# Reading a hydrolase–minibinder interface, side chain by side chain

The target was a hydrolase: MSLERSQEHFTGAHVDGNQCNAFEDKVERTMRLSDRAIVFLDFDGVLHPVGVPALDEDFRLIENPALFVWRPILERLLAPYPMVGIVVSSDWRRLFDDATLIRLLGPLAARFVGVVESYGPSRSEEILSEVKRRGLTRWVALDDHPSVIAAQASDARFIACEPATGVSSVEVQRTLGLTLARLPVDDG

The starting minibinder was: LAELWKRYKELYPYLKQLDYYLYELNVELAEAEKYPGNPKAQKLIKELRAEIREVWAEIDKVRAEIREVIAQIKEALAREEAEARNQ

Predicted starting complex, target first:
């Protein structure tokens, strides 16, 4: 095989009649499929202090009124950004089906994109593997896991929560707000 | 139903403890891996990797048990609902 044919397997003349259009189409397609800004969302120690999960598929919060007590805070912080999606990183994704997770998100349900499917030795590494798997360039993670605390020191896209206060922390809210404001602006 | 609920309340905190323990083992492993020529570090790496495998196996077992308990709870609740409609 000639060197020119090997490289021209994709170079130049061969998919459409116009290389500029093919490149633009590829960029547009990639942006449509994977360029949504994503919040990786933990539950325990983020949306509520430590609590016992509900017993049934409806997760009636009445049985444990502390569950999801801080979800309205996240609803408010995300309200200016209707295109921001949620990928659930919580251990609850390993225990409950997507329909249950969607119901638990309440007013945030329309933002649900899926769950972290990647595995890793730690929460932060699972999230990074999922970022790579989904081809994400704009994301932030909210999590109380110790690996996220460690990762935050070198990657500001990890926002560590204290398990007793979660997203109710003024510092977490301020940091998330600043990060969210930058995500949609970099869309272009 | 009460017995299933009790079991669920026991398993979930245990799963969280396993996750924290797993993270601690991985931190210790990463530190030991900084010294690959040290014989004490190599012995520790081997031991930590074995323990990590055991902890992952236990996590998988506990997750499977929790899912089974949840399924049995769902089935029991569905039976009670069907019985209430027949009254």
């Amino acid at each position: 095989m000639s060197l020119e044919r090997s490289q021209e397997h994709f170079t130049g003349a061969h998919v459409d009649g116009n290389q500029c259009n093919a490149f633009e189409d590829k960029v547009e397609r990639t942006m449509r499929l994977s360029d949504r800004a994503i919040v990786f969302l933990d539950f325990d120690g983020v949306l509520h202090p430590v609590g016992v999960p509900a017993l049934d598929e409806d997760f009636r919060l009445i049985e444990n009124p502390a569950l999801f007590v801080w979800r309205p805070i996240l609803e408010r912080l995300l309200a200016p950004y209707p295109m921001v999606g949620i990928v659930v990183s919580s251990d609850w994704r390993r225990l409950f089906d997507d329909a249950t997770l969607i119901r638990l998100l309440g007013p945030l349900a329309a933002r649900f994109v899926g769950v972290v499917e990647s595995y890793g030795p730690s929460r932060s590494e699972e999230i990074l593997s999922e970022v790579k798997r989904r081809g994400l360039t704009r994301w932030v993670a909210l999590d109380d896991h110790p690996s996220v605390i460690a990762a935050q020191a070198s990657d500001a896209r990890f926002i560590a929560c204290e398990p007793a206060t979660g997203v109710s922390s003024v510092e977490v809210q301020r940091t998330l707000g600043l990060t969210l404001a930058r995500l949609p602006v970099d869309d272009g | 139903l009460a017995e299933l609920w009790k079991r669920y309340k026991e398993l979930y905190p245990y799963l969280k403890q396993l996750d924290y323990y797993l993270y601690e083992l991985n931190v210790e492993l990463a530190e030991a891996e900084k010294y690959p020529g040290n014989p004490k570090a190599q012995k520790l790496i081997k031991e930590l990797r074995a323990e990590i495998r055991e902890v992952w196996a236990e996590i998988d077992k506990v997750r499977a048990e929790i899912r089974e308990v949840i399924a049995q709870i769902k089935e029991a609740l569905a039976r009670e609902e069907a019985e209430a409609r027949n009254q």

All structures and binding effects described here were predicted by computation, and none was measured.

## Helix 2 and the N-terminus

The first variant, R63V, ranked far higher than the starting design. On binder helix 2, R63 had rested against target R94, holding two positive charges close together. Valine kept that contact without the charge, so the gain probably came from relieving repulsion. This variant became the current lead.

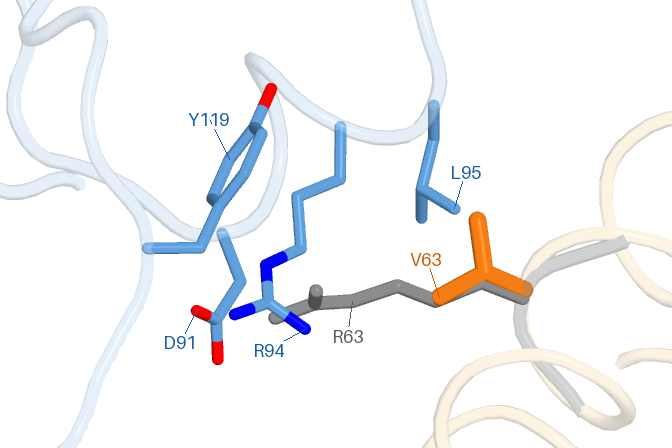
R63V near target D91, R94, L95 and Y119, with the old side chain in gray, the new one in orange and target residues in blue. The close-ups each come from a single predicted structure, whose polar contacts are dashed; the description keeps to bonds found in a majority of the models.

With L1Y, predicted binding was weaker, and the change was dropped. Neither leucine nor tyrosine made a lasting contact with the target from the binder's N-terminal loop, so the contacts left this result unexplained.

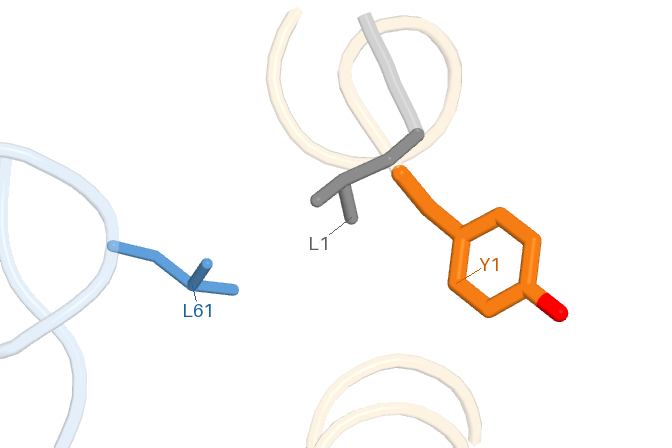
L1Y, shown with target L61.

## Contacts along both helices

N26M/I70Y ranked far below the current lead. Methionine lay against target P121 as asparagine had, and tyrosine took over isoleucine's contact with target F96. Elsewhere, binder L22 settled against target P121, while binder K9 left target V52. The tyrosine may have been too bulky for its hydrophobic patch, but the cost could not be assigned to either change.

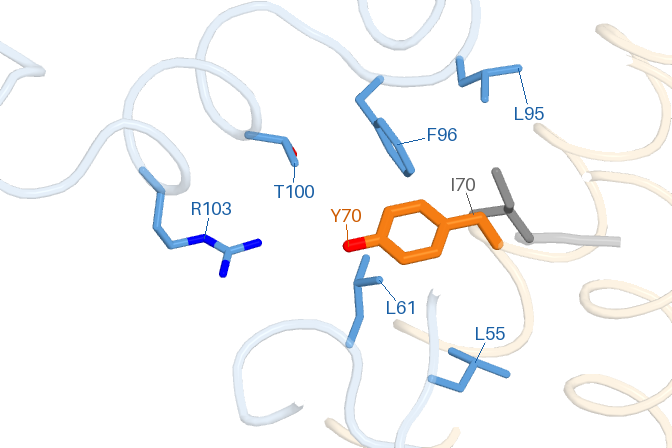
I70Y among target L55, L61, L95 and F96.

The modelled interface deteriorated sharply with Y23I/L77Q. On binder helix 1, Y23 had spread across target S122, H145, P146 and S147, whereas isoleucine reached only P146. At binder position 77, glutamine exchanged leucine's contact with target R60 for a hydrogen bond to the backbone of target F59. The binder also shifted, losing some packing against target D44, V52 and P53. Removal of the broad aromatic ring was a plausible cause, though it was not tested alone.

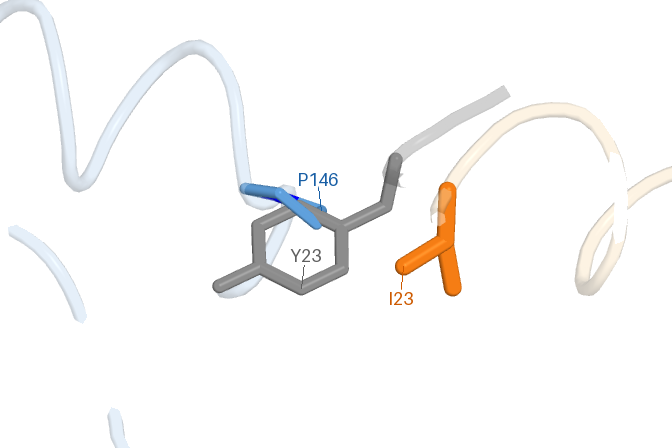
Y23I beside target P146, with the old binder superimposed on the new pose.

Y23Q/K74H was predicted to be severely damaging. The binder could not be placed reliably on the target, so there were no new contacts to interpret. Binder K74 had only grazed target D56, which made the loss of the well-packed Y23 the likelier explanation. The current lead still carried only R63V.

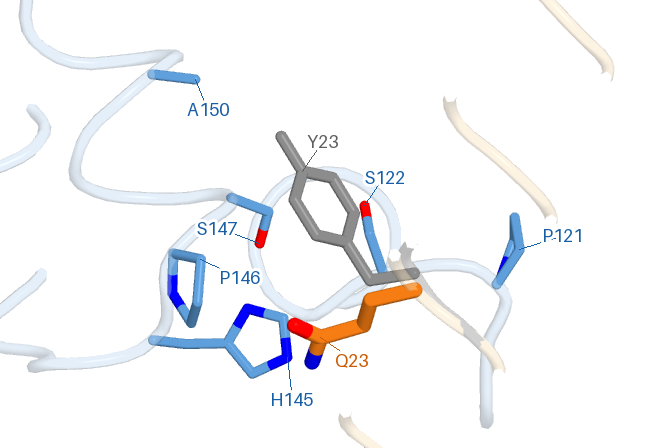
Y23Q superimposed on the earlier design's pose, near target S122, H145, P146 and S147.

K9A left the ranking essentially unchanged and was not kept. Shortening the binder's lysine removed its contact with target V52, while binder Y20 gained a contact with target H145 and binder N26 a hydrogen bond to the backbone of target P121. Either the lysine contributed little or those gains offset its loss.

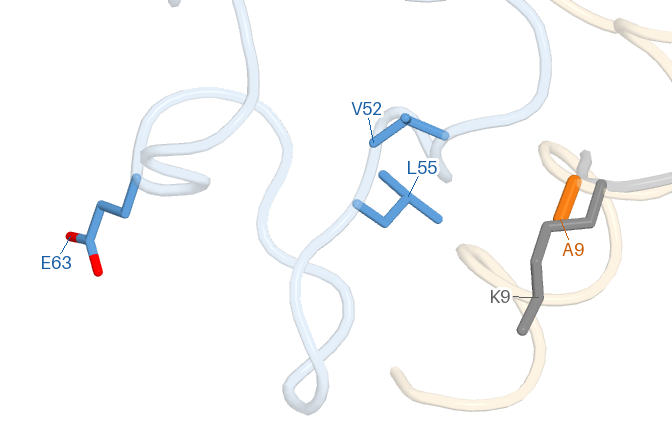
K9A with target V52, L55 and E63.

L77I was predicted to be tolerated, with no clear benefit, and the current lead stayed as it was. The binder's leucine had leaned on target R60, whereas isoleucine just brushed target D58. Binder Y20 again picked up target H145. The exact packing at this end of helix 2 seemed to matter little.

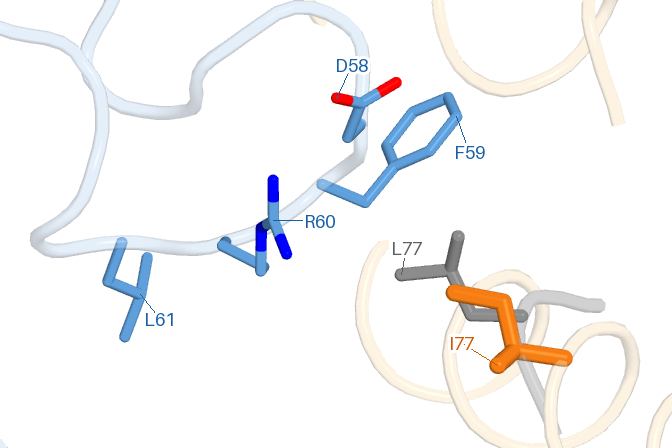
L77I alongside target D58, F59, R60 and L61.

## Helix 1 and the target's acidic residues

For L15A/K16N, predicted binding was much weaker. Binder K16 had formed salt bridges with target D44 and D91, despite the nearby positive charge of target R123. The shorter, neutral asparagine held no stable contact, and the binder moved, with its Y12 losing packing against target D44 and P53. The missing salt bridges offered the simplest explanation. Binder position 15 had no persistent target contact in either form, although alanine might have altered packing within the binder.

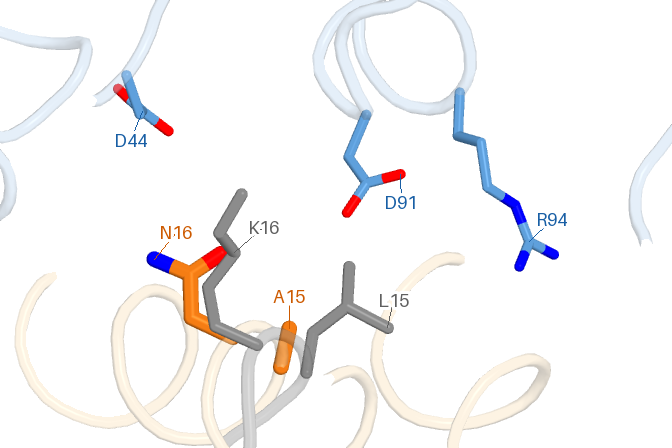
K16N and L15A, shown with target D44, D91 and R94.

W5I/L22K ranked higher and became the current lead, with R63V retained. At binder position 5, isoleucine preserved tryptophan's contact with target L61. Binder L22 had scarcely reached target P121, but lysine lay against that proline, donated a hydrogen bond to the backbone of target G120 and formed a salt bridge with target E126.

Lysine suits such a site because its hydrocarbon stem can cover a nonpolar ring while its charged tip reaches oxygen atoms. That probably helped, though the two changes were never separated. Binder Y8 also gained a hydrogen bond to the backbone of target P53, and binder Y20 and I73 met target H145 and L55, respectively.

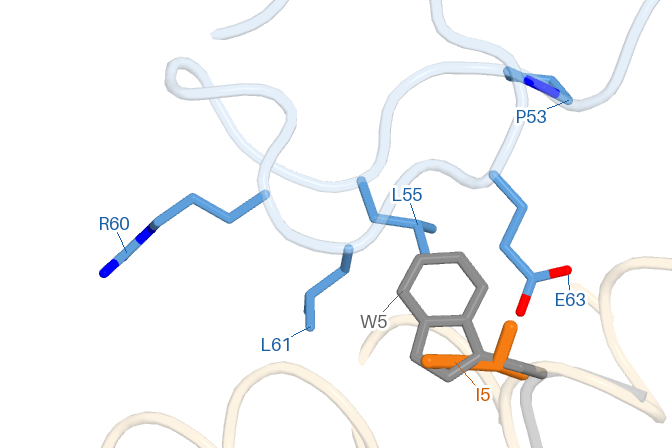
W5I near target P53, L55, R60 and L61.

Y12V/K22M was computed to be strongly unfavorable. Binder Y12 had hydrogen-bonded to target D44 and W92 while nestling against D44, V52, P53 and L95. Valine, with neither the reach nor the hydroxyl, made only glancing contact with target L95. Methionine at binder position 22 gave up lysine's polar interactions and hardly met target P121, and binder K16 lost its salt bridge to target D91. Losses at both positions likely contributed.

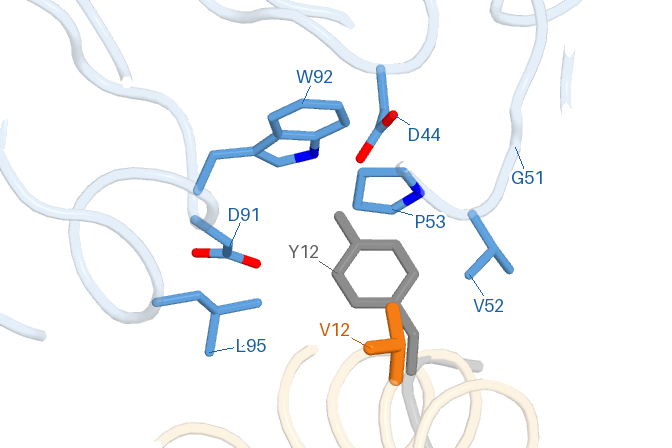
Y12V among target D44, V52, P53, W92 and L95.

Y12K/K22M ranked lower than the current lead. Lysine at binder position 12 formed a salt bridge with target D44 and lay against target W92 and L95, while binder M22 again only skimmed target P121. The pose shifted, and binder Y8 lost its hold on target V52 and P53. The drop was smaller than with Y12V/K22M, and since both variants shared M22, lysine appeared to replace tyrosine better than valine did, perhaps because it could still engage target D44.

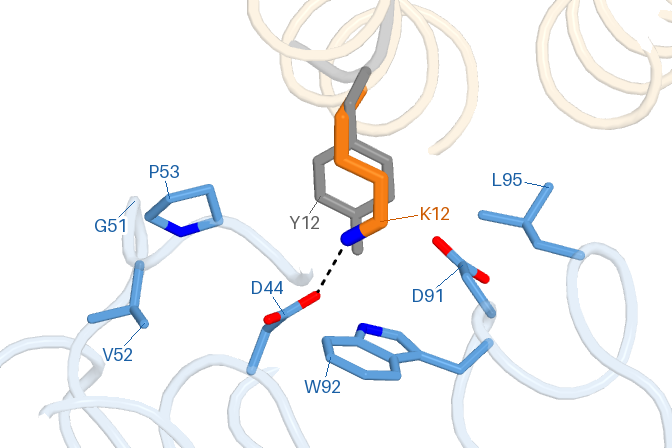
Y12K with target D44, P53, D91, W92 and L95.

## Aromatic side chains and the face of helix 2

Y8F/L77K made no appreciable difference to predicted binding and was not carried forward. Phenylalanine at binder position 8 kept the ring contacts with target V52, P53 and L55 but lost the hydrogen bond to the P53 backbone. Binder K77 stayed against target L61 and added a salt bridge with target D56. The hydroxyl may have been dispensable, or the salt bridge may have compensated for it.

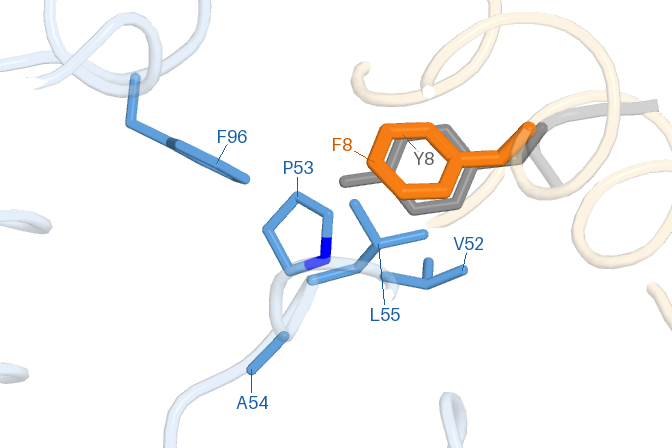
Y8F beside target V52, P53, A54 and L55.

With Y20S/R67E, the modelled interface deteriorated greatly. Binder Y20 had covered target H145 and P146, and the small serine kept neither contact. Binder R67 had hydrogen-bonded to the backbone of target R94, which glutamate only brushed. A charged glutamate cannot donate a hydrogen bond to a backbone carbonyl, and it formed no salt bridge with that arginine either. Both changes could have contributed.

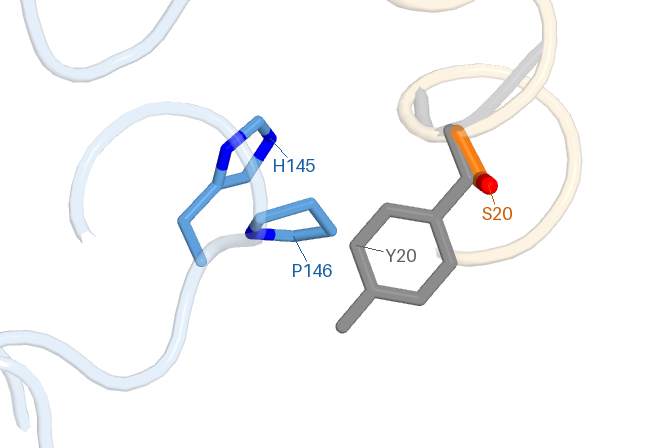
Y20S next to target H145 and P146.

R67Q ranked about level with the current lead and was not adopted. Glutamine preserved the hydrogen bond to the backbone of target R94, suggesting that a neutral donor could serve at binder position 67. Whether glutamate there had been harmful in its own right remained open.

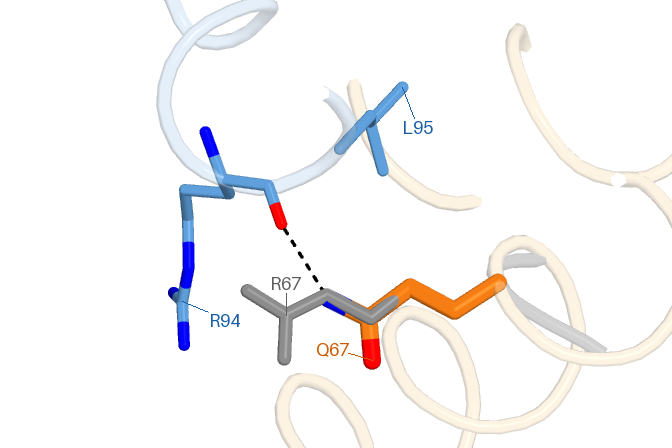
R67Q with target R94 and L95.

N26E/L77K was predicted to be damaging. Binder E26 still touched target P121, but binder K22 lost its salt bridge to target E126, its hydrogen bond to G120 and its packing against P121, bonding instead to the P121 backbone. A glutamate one helical turn away may have competed for the lysine. Binder K77, meanwhile, hydrogen-bonded to the backbone of target D58 and rested on F59, close to the positive charge of target R60. L77K had been tolerated alongside Y8F, which cast suspicion on N26E, but repulsion in this different arrangement was also possible.

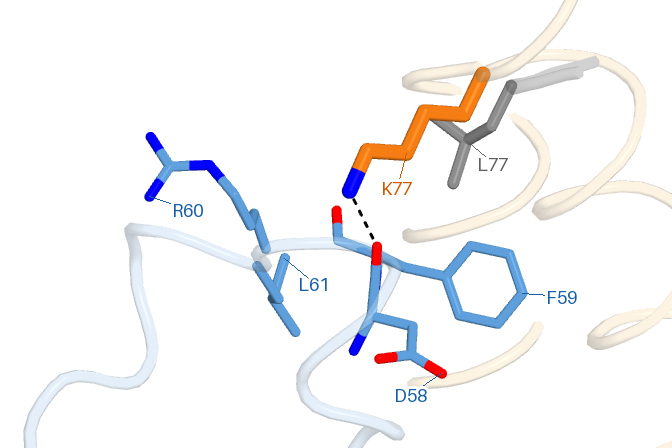
L77K near target D58, F59, R60 and L61.

Predicted binding was weaker for Y23F/I70W. Binder F23 retained tyrosine's contacts with target S122, H145, P146 and S147. Binder W70 kept target L55 and F96 and added D56, but binder Y8 and I73 both lost contact with target L55. The large indole may have crowded them away, consistent with the poor showing of the variant containing I70Y, although a cost from removing the Y23 hydroxyl could not be excluded.

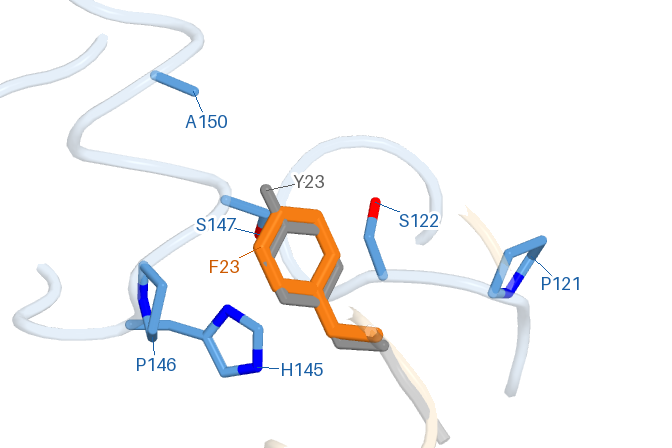
Y23F among target S122, H145, P146 and S147.

## The interface as a whole

The best design overall was W5I/L22K/R63V, which ranked far higher than the start and had a confidently predicted interface.

Its sequence was: LAELIKRYKELYPYLKQLDYYKYELNVELAEAEKYPGNPKAQKLIKELRAEIREVWAEIDKVVAEIREVIAQIKEALAREEAEARNQ

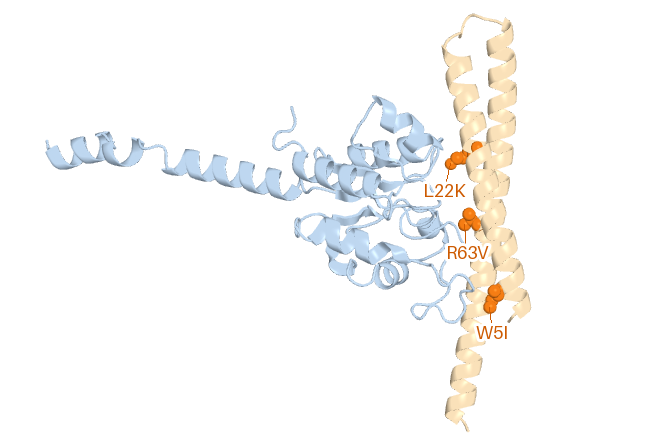
The final complex, with the target in pale blue, the binder in pale orange and the side chains changed by W5I/L22K/R63V as orange spheres.

On binder helix 1, the predictions favored tyrosine at position 12, combining ring packing with hydrogen bonds to target D44 and W92. They also favored lysine at 16 for target D44 and D91, lysine at 22 for target E126, and aromatic rings at 20 and 23 over target H145 and P146. Because these preferences came from paired changes, their individual weights remained uncertain. Binder position 8 laid a ring against the target loop around P53, while positions 5, 9 and 77 accepted alternatives.

On binder helix 2, the clearest predicted preference was for a small, uncharged valine at position 63, opposite target R94. The favored designs also had a hydrogen-bond donor at 67 and a compact hydrophobic isoleucine at 70, against target L55 and F96. The predictions argued against arginine at binder position 63 and against shrinking the tyrosines at 12, 20 and 23 or the lysine at 16. More tentatively, they disfavored a bulky ring at 70 and an acidic residue at 26 that could draw binder K22 away from the target.